# Shaping a nanobody against a Salinigranum helix-turn-helix regulator

The nanobody covers a patch formed by two helices and a glycine-containing loop on its target, a helix-turn-helix transcriptional regulator from Salinigranum. This surface mixes acidic side chains, aliphatic groups and exposed backbone. All structures and effects on binding described here are computed, so they are plausible estimates rather than measurements.

Target sequence: MSTLDEYLRLLANVQRRRILQALADGGSVTVHDDDPTRHARLYHVHLPKLAAADLVDWDPVGGVAVPGPAFDDIVPLLDAIDQLSDES

Starting nanobody: QVQLVESGGGLVQAGGSLRLACIASGRTFDVHGTAWFRQAPGKEREFVAAIGRLSGSTYYGESVKGRFTISRDNAKNTVYLQMNRLKPEDTAVYFCAAGLRAGVPPLLEENYDFWGQGTQVTVSS

Predicted starting complex, target first:
Amino acid sequence: MSTLDEYLRLLANVQRRRILQALADGGSVTVHDDDPTRHARLYHVHLPKLAAADLVDWDPVGGVAVPGPAFDDIVPLLDAIDQLSDES
Amino acid sequence: QVQLVESGGGLVQAGGSLRLACIASGRTFDVHGTAWFRQAPGKEREFVAAIGRLSGSTYYGESVKGRFTISRDNAKNTVYLQMNRLKPEDTAVYFCAAGLRAGVPPLLEENYDFWGQGTQVTVSS
Repeated sequence: MSTLDEYLRLLANVQRRRILQALADGGSVTVHDDDPTRHARLYHVHLPKLAAADLVDWDPVGGVAVPGPAFDDIVPLLDAIDQLSDES
Repeated sequence: QVQLVESGGGLVQAGGSLRLACIASGRTFDVHGTAWFRQAPGKEREFVAAIGRLSGSTYYGESVKGRFTISRDNAKNTVYLQMNRLKPEDTAVYFCAAGLRAGVPPLLEENYDFWGQGTQVTVSS
């Protein structure tokens, strides 16, 4: 599987996209969702997947995520998604 | 090359309001996060507010939180700073900054590549 294919699969989930977009804008994000089911998925599914791809570094105890070593590689894809949202 | 032009500055009495605008022109595809900074005479430049391009998140300095609102109109390529309940200590030259790199803190002036010339805001007692 190519690196692009991996990134596209990671971006296919809305919770993972929102994490990455918030990281791009703010340099950090608090890992939290008011819905308990989505919150559990953040902790046990989404953040671990993003961390395994080196896109985020996070401390599950502190509940904060920051950009990981590969974060810059996904930024052009985030920009492309944003441009599609600007055009109907 | 991005050019930023600030407008909307002026003289206002304490308790009043002003709206600043930052209009970007030129090559804009490298322009991401946009912010306002301010500098009073004899003081260091201070972070005021920032708005993220991708998430729409907003960030405020503690001294302006609750009184200032940053917003963006993508169609006009313009970022606004609505300043309410102005105080004499808000008197400063207000600078627009843009080109925040993705994944860095918006509060740090060194993270912005493009700067406007500034607009004077004076709040009288």

Residues are numbered sequentially along each chain, not by an antibody scheme. In the starting binder's CDR2, Arg53, Leu54 and Ser55 make backbone hydrogen bonds to target Asp25, and Arg53 forms salt bridges with target Asp79 and Asp82. In CDR3, Ala102 and Gly103 meet target Ala24, while binder Tyr59 and Pro106 rest against target Gly26. Each candidate is made from the running best and compared with it.

## 1. L54F

Following L54F, the complex with the target is predicted to be more stable. In the binder's CDR2, Leu54 lies against target Gln21, Leu78 and Asp82. Phenylalanine keeps those contacts and the backbone hydrogen bond to target Asp25, and extends the packing to Ala24, Asp25 and Asp79. Its broad ring probably fills the space between the two helices more completely. This candidate becomes the running best.

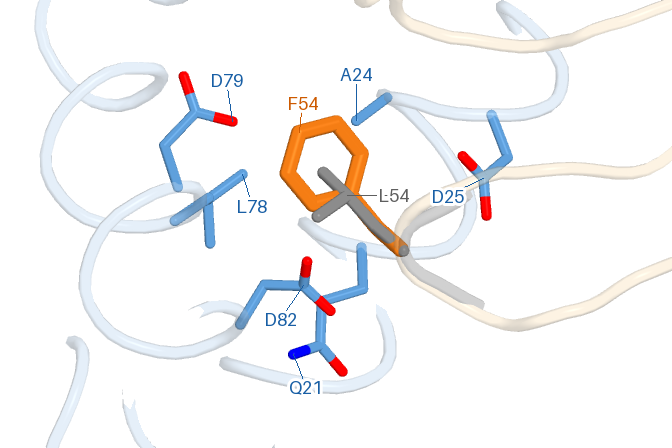
L54F is shown with the old side chain in gray, the new one in orange, and target residues including Gln21, Ala24, Leu78 and Asp79 in blue. The close-ups each come from a single predicted structure, whose polar contacts are dashed; the text follows the consensus of the predictions, so the two can differ.

## 2. R53K

For the binder in complex with the target, R53K is modelled as an affinity-neutral change. Lysine preserves arginine's backbone hydrogen bond to target Asp25 and its salt bridges with Asp79 and Asp82, so either positive side chain seems to serve here. Lysine also leans on target Asp82, and binder His32 gains a hydrogen bond and packing with target Asp79, without a net benefit. The running best is unchanged.

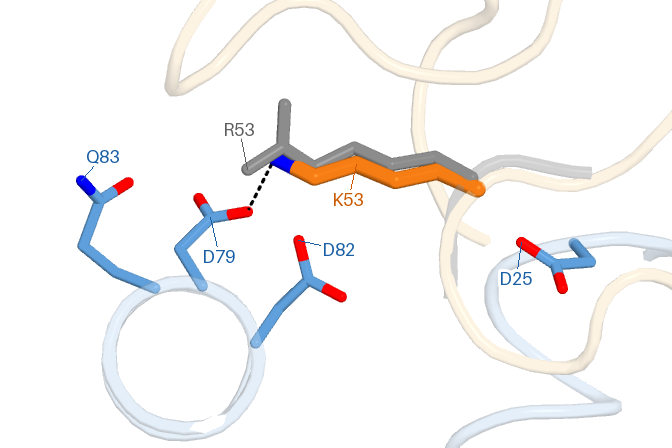
R53K is shown beside target Asp25, Asp79, Asp82 and Gln83.

## 3. P106A

Here is the prediction for P106A: binding is sharply down. Binder Pro106, in CDR3, sits against target Gly26, whereas the alanine variant cannot be placed reliably on the target. Proline offers a compact ring and restricts its own backbone, so alanine may cost both a contact and the loop's shape. Proline stays.

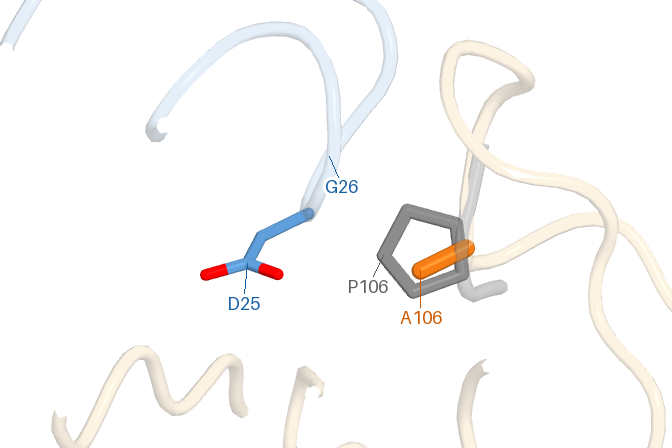
P106A appears next to target Asp25 and Gly26.

## 4. Y59H

After Y59H, the modelled complex is less stable. Binder Tyr59, in CDR2, covers target Gly26, while histidine only grazes that residue and Asp25. Glycine leaves its backbone open to a flat aromatic ring, and the smaller imidazole probably covers it less well. The mutation is dropped.

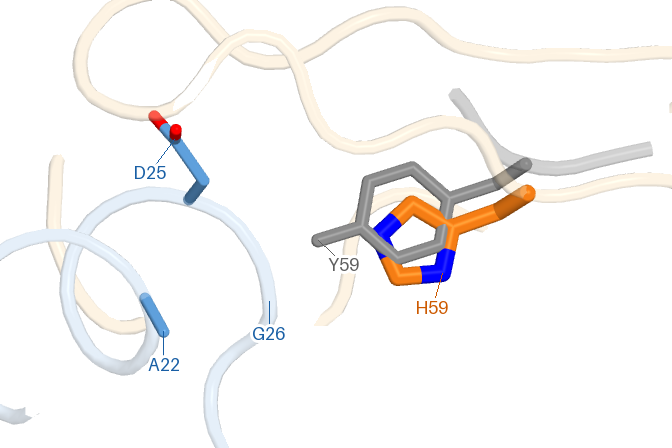
Y59H is drawn with target Ala22, Asp25 and Gly26.

## 5. Y59T

The Y59T mutation is expected to reduce affinity. Threonine gives up the tyrosine's contact with target Gly26 and finds no lasting replacement. Together with the histidine result, this suggests that binder position 59 needs a side chain long and broad enough to reach the target loop. The running best keeps tyrosine.

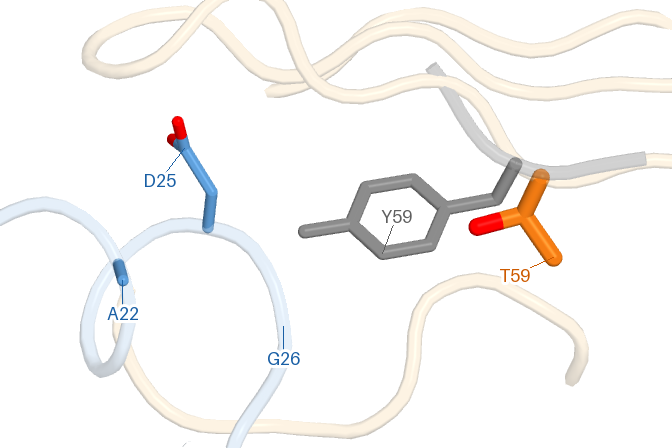
Y59T is shown near target Ala22, Asp25 and Gly26.

## 6. R53Y

The computed call for R53Y is that binding is far weaker. Binder Arg53 pairs with target Asp79 and Asp82, but the tyrosine variant has no dependable bound arrangement to inspect. Removing a positive charge beside these acids is a likely cause, and a rigid ring may also fit poorly. The mutation is not kept.

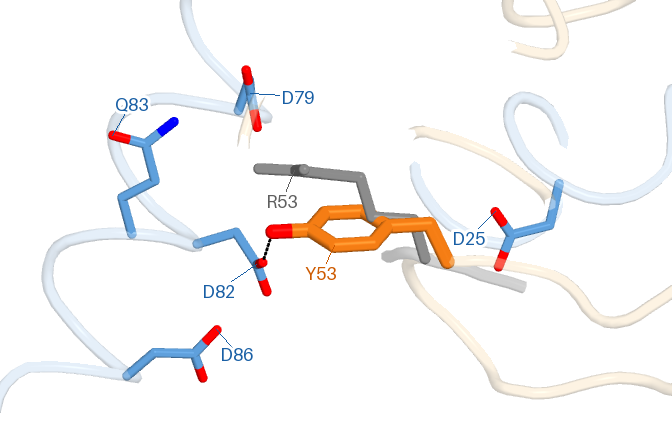
R53Y is shown among target Asp25, Asp79, Asp82, Gln83 and Asp86.

## 7. P105W

With P105W, the complex is predicted to lose stability. Binder Pro105, in CDR3, only brushes target Gly26 and Gly27, and tryptophan makes just a glancing contact with Gly26. These contacts do not explain the loss, which may instead come from a change in loop conformation. The running best stands.

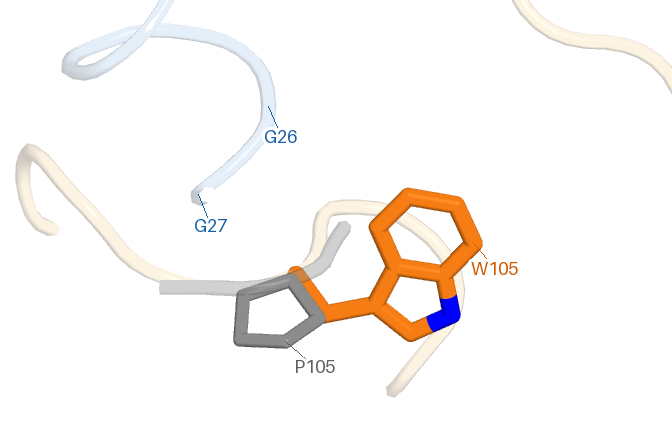
P105W appears beside target Gly26 and Gly27.

## 8. G52A

In the modelled complex, G52A is a strongly affinity-reducing change. Binder Gly52 has only marginal contact with target Asp25, yet alanine leaves the nanobody without a convincing position on the target. This glycine directly precedes the CDR2 stretch whose backbone binds that aspartate. An added methyl group may crowd the stretch or disfavor its backbone angles. Glycine is retained.

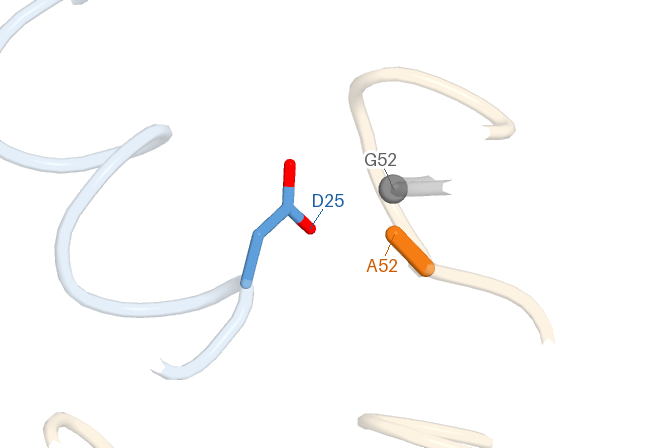
G52A is shown with target Asp25.

## 9. H32Y

For H32Y, predicted binding is up. In the binder's CDR1, His32 scarcely reaches target Asp79. Tyrosine lies against both Val75 and Asp79 of the target and forms a hydrogen bond with the aspartate. It appears well matched to this mixed surface, offering a ring to the aliphatic side chain and a hydroxyl to the carboxylate. H32Y joins L54F in the running best.

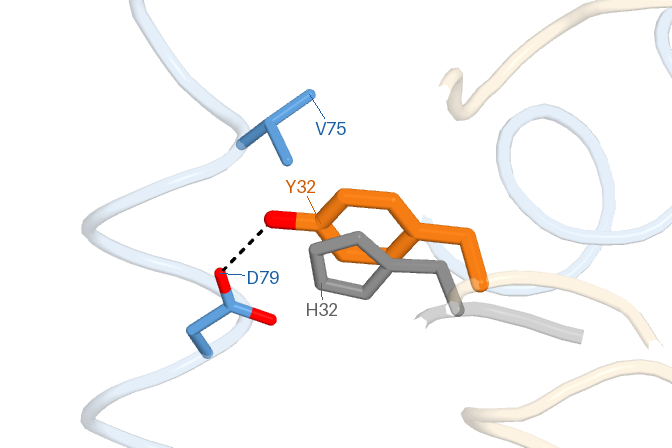
H32Y is drawn beside target Val75 and Asp79.

## 10. P106K

Following P106K, the computed complex is much less stable. Binder Pro106 rests on target Gly26, and no trustworthy binding geometry emerges with lysine. A small neutral replacement and a long charged one both fare badly, which points to a need for proline's particular shape or rigidity. The mutation is discarded.

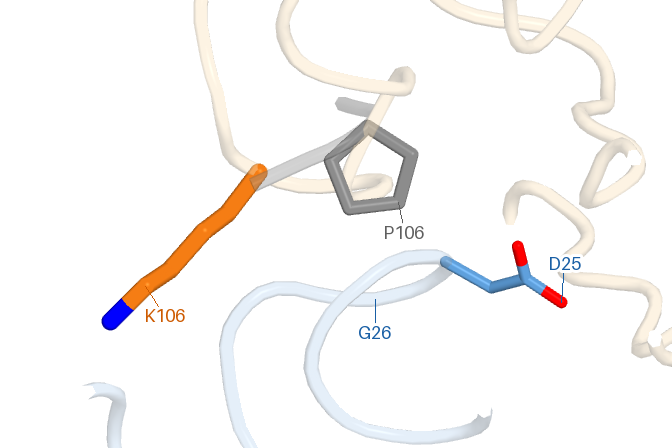
P106K is laid onto the earlier design's pose, near target Asp25 and Gly26.

## 11. G33L

G33L is predicted to be an affinity-enhancing change. Binder Gly33, in CDR1, has no consistent contact with the target, and leucine only skims target Asp25. So little contact does not account for the gain. Leucine might stiffen CDR1 or support neighboring loops from within the binder. The mutation is carried forward.

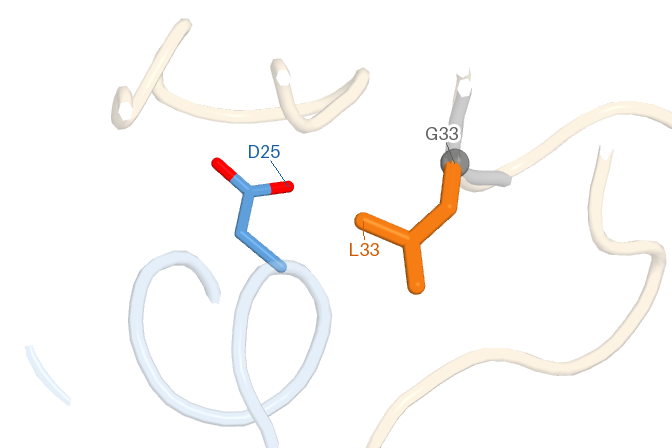
G33L is shown near target Asp25.

## 12. R53K

Here is the prediction for R53K on the current running best: binding is up. Lysine keeps the backbone hydrogen bond to target Asp25 and the salt bridge with Asp79, but loses the bridge with Asp82. Meanwhile, binder Phe29 settles against target Asp79 and Gln83.

The same mutation is neutral in candidate 2, which lacks binder Tyr32 and Leu33. The altered CDR1 may favor the slimmer lysine, although the roles of those two residues cannot be separated. A mutation's value can thus depend on its background. Lys53 enters the running best.

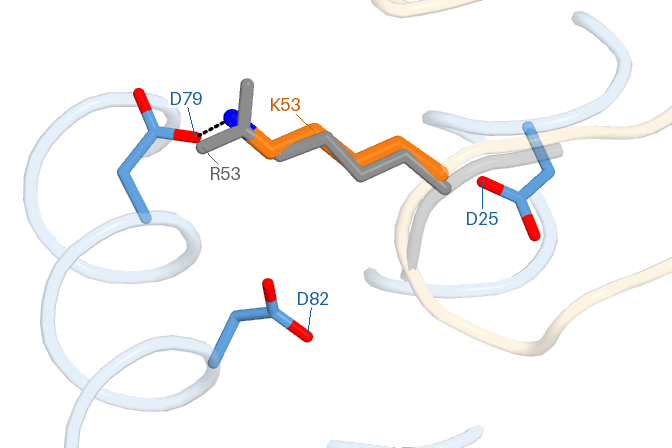
R53K is drawn with target Asp25, Asp79 and Asp82.

## 13. S55R

After S55R, the complex is expected to be more stable. Binder Ser55 hydrogen-bonds to target Asp25 through both backbone and side chain. Arginine keeps the backbone bond, stretches across target Arg18, Gln21 and Ala22, and hydrogen-bonds to Gln21. Elsewhere, binder Ser57 gains a hydrogen bond to target Asp25, while binder Phe29 loses touch with target Gln83.

The wider coverage of the helix apparently outweighs the cost of placing a positive charge near target Arg18. This candidate becomes the running best.

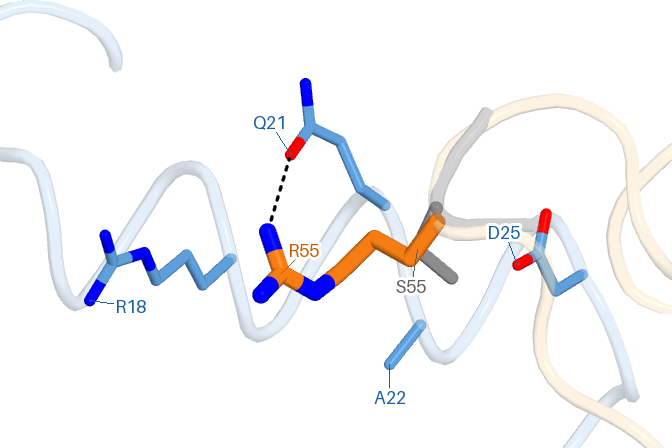
S55R appears alongside target Arg18, Gln21, Ala22 and Asp25.

## 14. A102F

For the bound nanobody, A102F is computed to reduce affinity greatly. Binder Ala102 nestles against target Ala24 and Val75, and phenylalanine additionally reaches Phe71 and Asp72. However, binder Arg55 loses its hydrogen bond to target Gln21, and binder Tyr59 loses its packing against target Asp25. The bulky ring may shift the whole binder, gaining contacts in CDR3 at the expense of CDR2. Alanine stays.

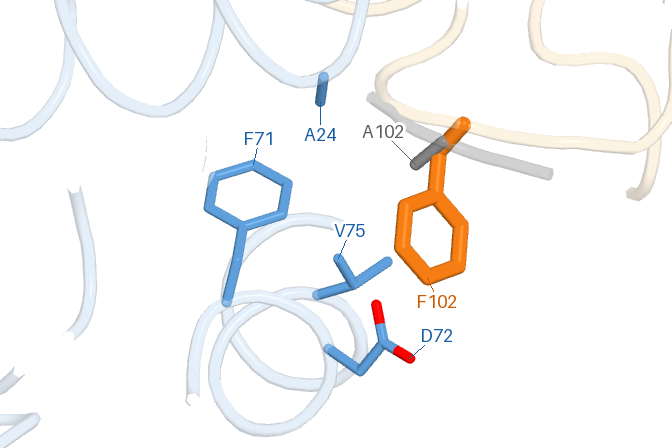
A102F is shown with target Ala24, Phe71, Asp72 and Val75.

## 15. F54R

The call for F54R is a steep fall in predicted binding. Binder Phe54 occupies a site lined by target Gln21, Ala24, Leu78, Asp79 and Asp82, while the arginine variant yields no reliable placement. The nearby acids might seem to invite a positive charge, but the alanine and leucine probably call for a nonpolar partner. The running best is unchanged.

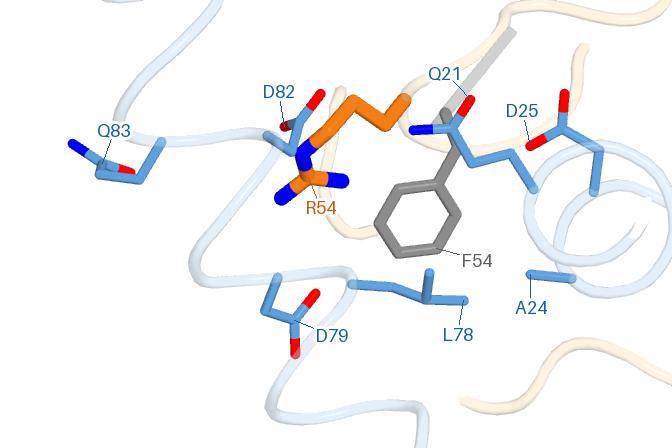
F54R is laid onto the earlier design's pose, among target residues including Ala24, Leu78, Asp79 and Asp82.

## 16. G103F

With G103F, the modelled complex is far less stable. Binder Gly103 shares a backbone-to-backbone hydrogen bond with target Ala24. Phenylalanine retains it and adds packing against target Ala24, Pro67, Phe71, Asp72 and Val75. Yet binder Ala102 comes away from target Ala24, and the hydrogen bond from binder Arg55 to target Gln21 disappears. As at position 102, extra bulk seems to disturb an existing close fit. The mutation is dropped.

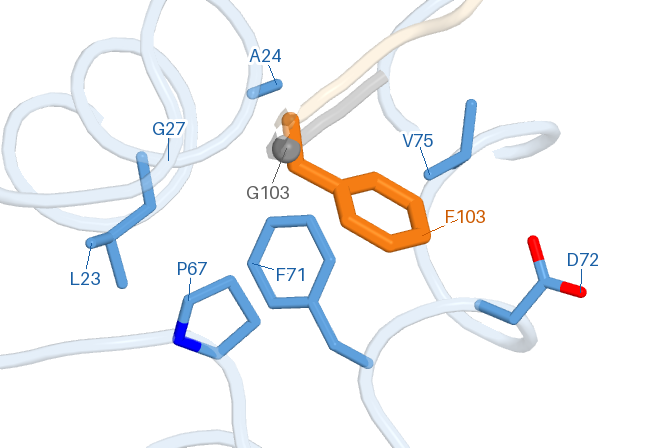
G103F is drawn among target residues including Ala24, Pro67, Phe71, Asp72 and Val75.

## 17. F54S

F54S is predicted to be a strongly affinity-reducing change. Serine maintains the backbone bond to target Asp25 and the contact with Gln21, and adds a hydrogen bond to Asp82. It loses the ring's packing against target Ala24, Leu78, Asp79 and Asp82, and binder Arg55 no longer hydrogen-bonds to target Gln21. The new polar contact presumably cannot repay the loss of so much buried surface. Phenylalanine is retained.

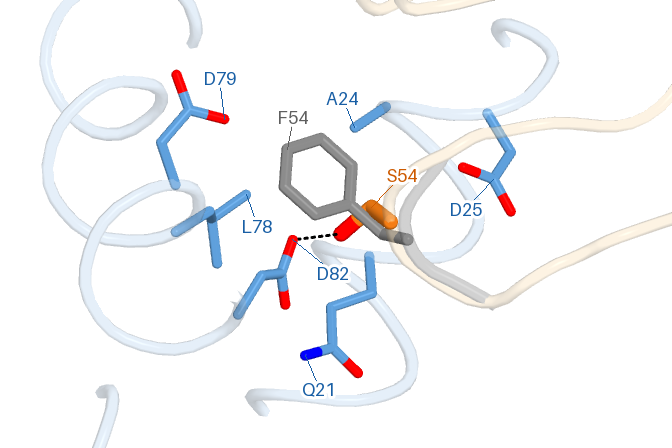
F54S appears with target residues including Gln21, Ala24, Leu78 and Asp82.

## 18. G56K

For G56K, computed binding is flat. Glycine and lysine at this CDR2 position make the same backbone hydrogen bond to target Asp25, and the new side chain finds no partner, probably facing solvent. Binder Phe29 regains contact with target Gln83, to no clear advantage. The running best keeps glycine.

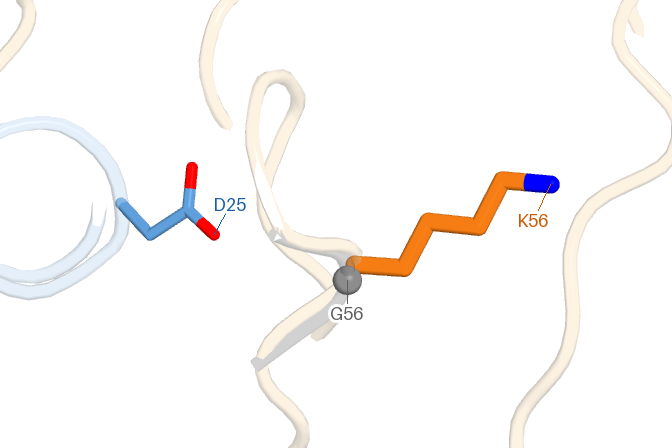
G56K is shown next to target Asp25.

## 19. F54W

Following F54W, the complex is predicted to be much less stable. Tryptophan touches the same target residues as phenylalanine and keeps the backbone bond to target Asp25. The differences lie nearby: binder Arg55 loses its hydrogen bond to target Gln21, and binder Tyr59 no longer rests against target Asp25. The larger indole may overfill the site and displace the rest of CDR2. The mutation is not kept.

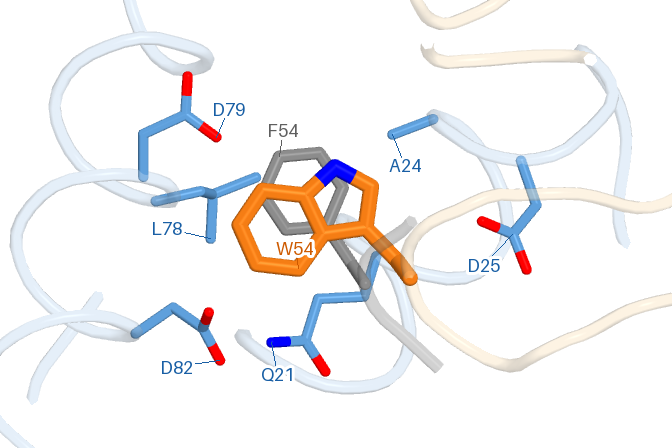
F54W is drawn with target Gln21, Ala24, Asp25, Leu78, Asp79 and Asp82.

## What this target wants from a binder

The best design overall is candidate 13, carrying H32Y/G33L/R53K/L54F/S55R. It is predicted to bind far better than the starting nanobody, and its interface is modelled with confidence.

Final nanobody: QVQLVESGGGLVQAGGSLRLACIASGRTFDVYLTAWFRQAPGKEREFVAAIGKFRGSTYYGESVKGRFTISRDNAKNTVYLQMNRLKPEDTAVYFCAAGLRAGVPPLLEENYDFWGQGTQVTVSS

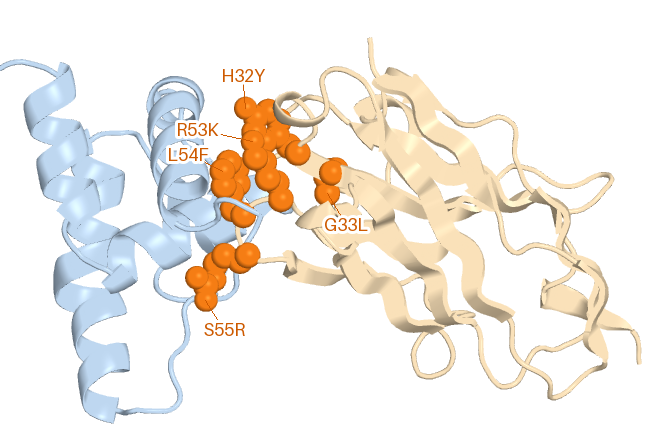
The whole final complex is shown with the target in pale blue, the binder in pale orange, and side chains that differ from the start as orange spheres.

The predictions favor a binder whose CDR2 backbone, from position 53 through 57, hydrogen-bonds to target Asp25. Within that stretch, position 53 suits a positive side chain facing target Asp79, with lysine preferred once CDR1 carries Tyr32 and Leu33. Binder position 54 does best with phenylalanine between the helices, and position 55 benefits from an arginine reaching target Gln21. A positive charge at binder position 56 adds no evident benefit.

Around this core, the predictions favor binder Tyr32 against target Val75 and Asp79, and binder Leu33, whose contribution may be indirect. They also favor keeping binder Tyr59 and Pro106 over target Gly26, and the small binder residues Ala102 and Gly103 beside target Ala24.

The binder changes to avoid are aromatic bulk at 102, 103 or 105, tyrosine in place of the charge at 53, a smaller side chain at 59, and replacement of Gly52 or Pro106. At position 54, small polar, positively charged and oversized side chains all fare badly. Across this surface, added contacts tend to improve predicted binding only when the fit of CDR2 is preserved.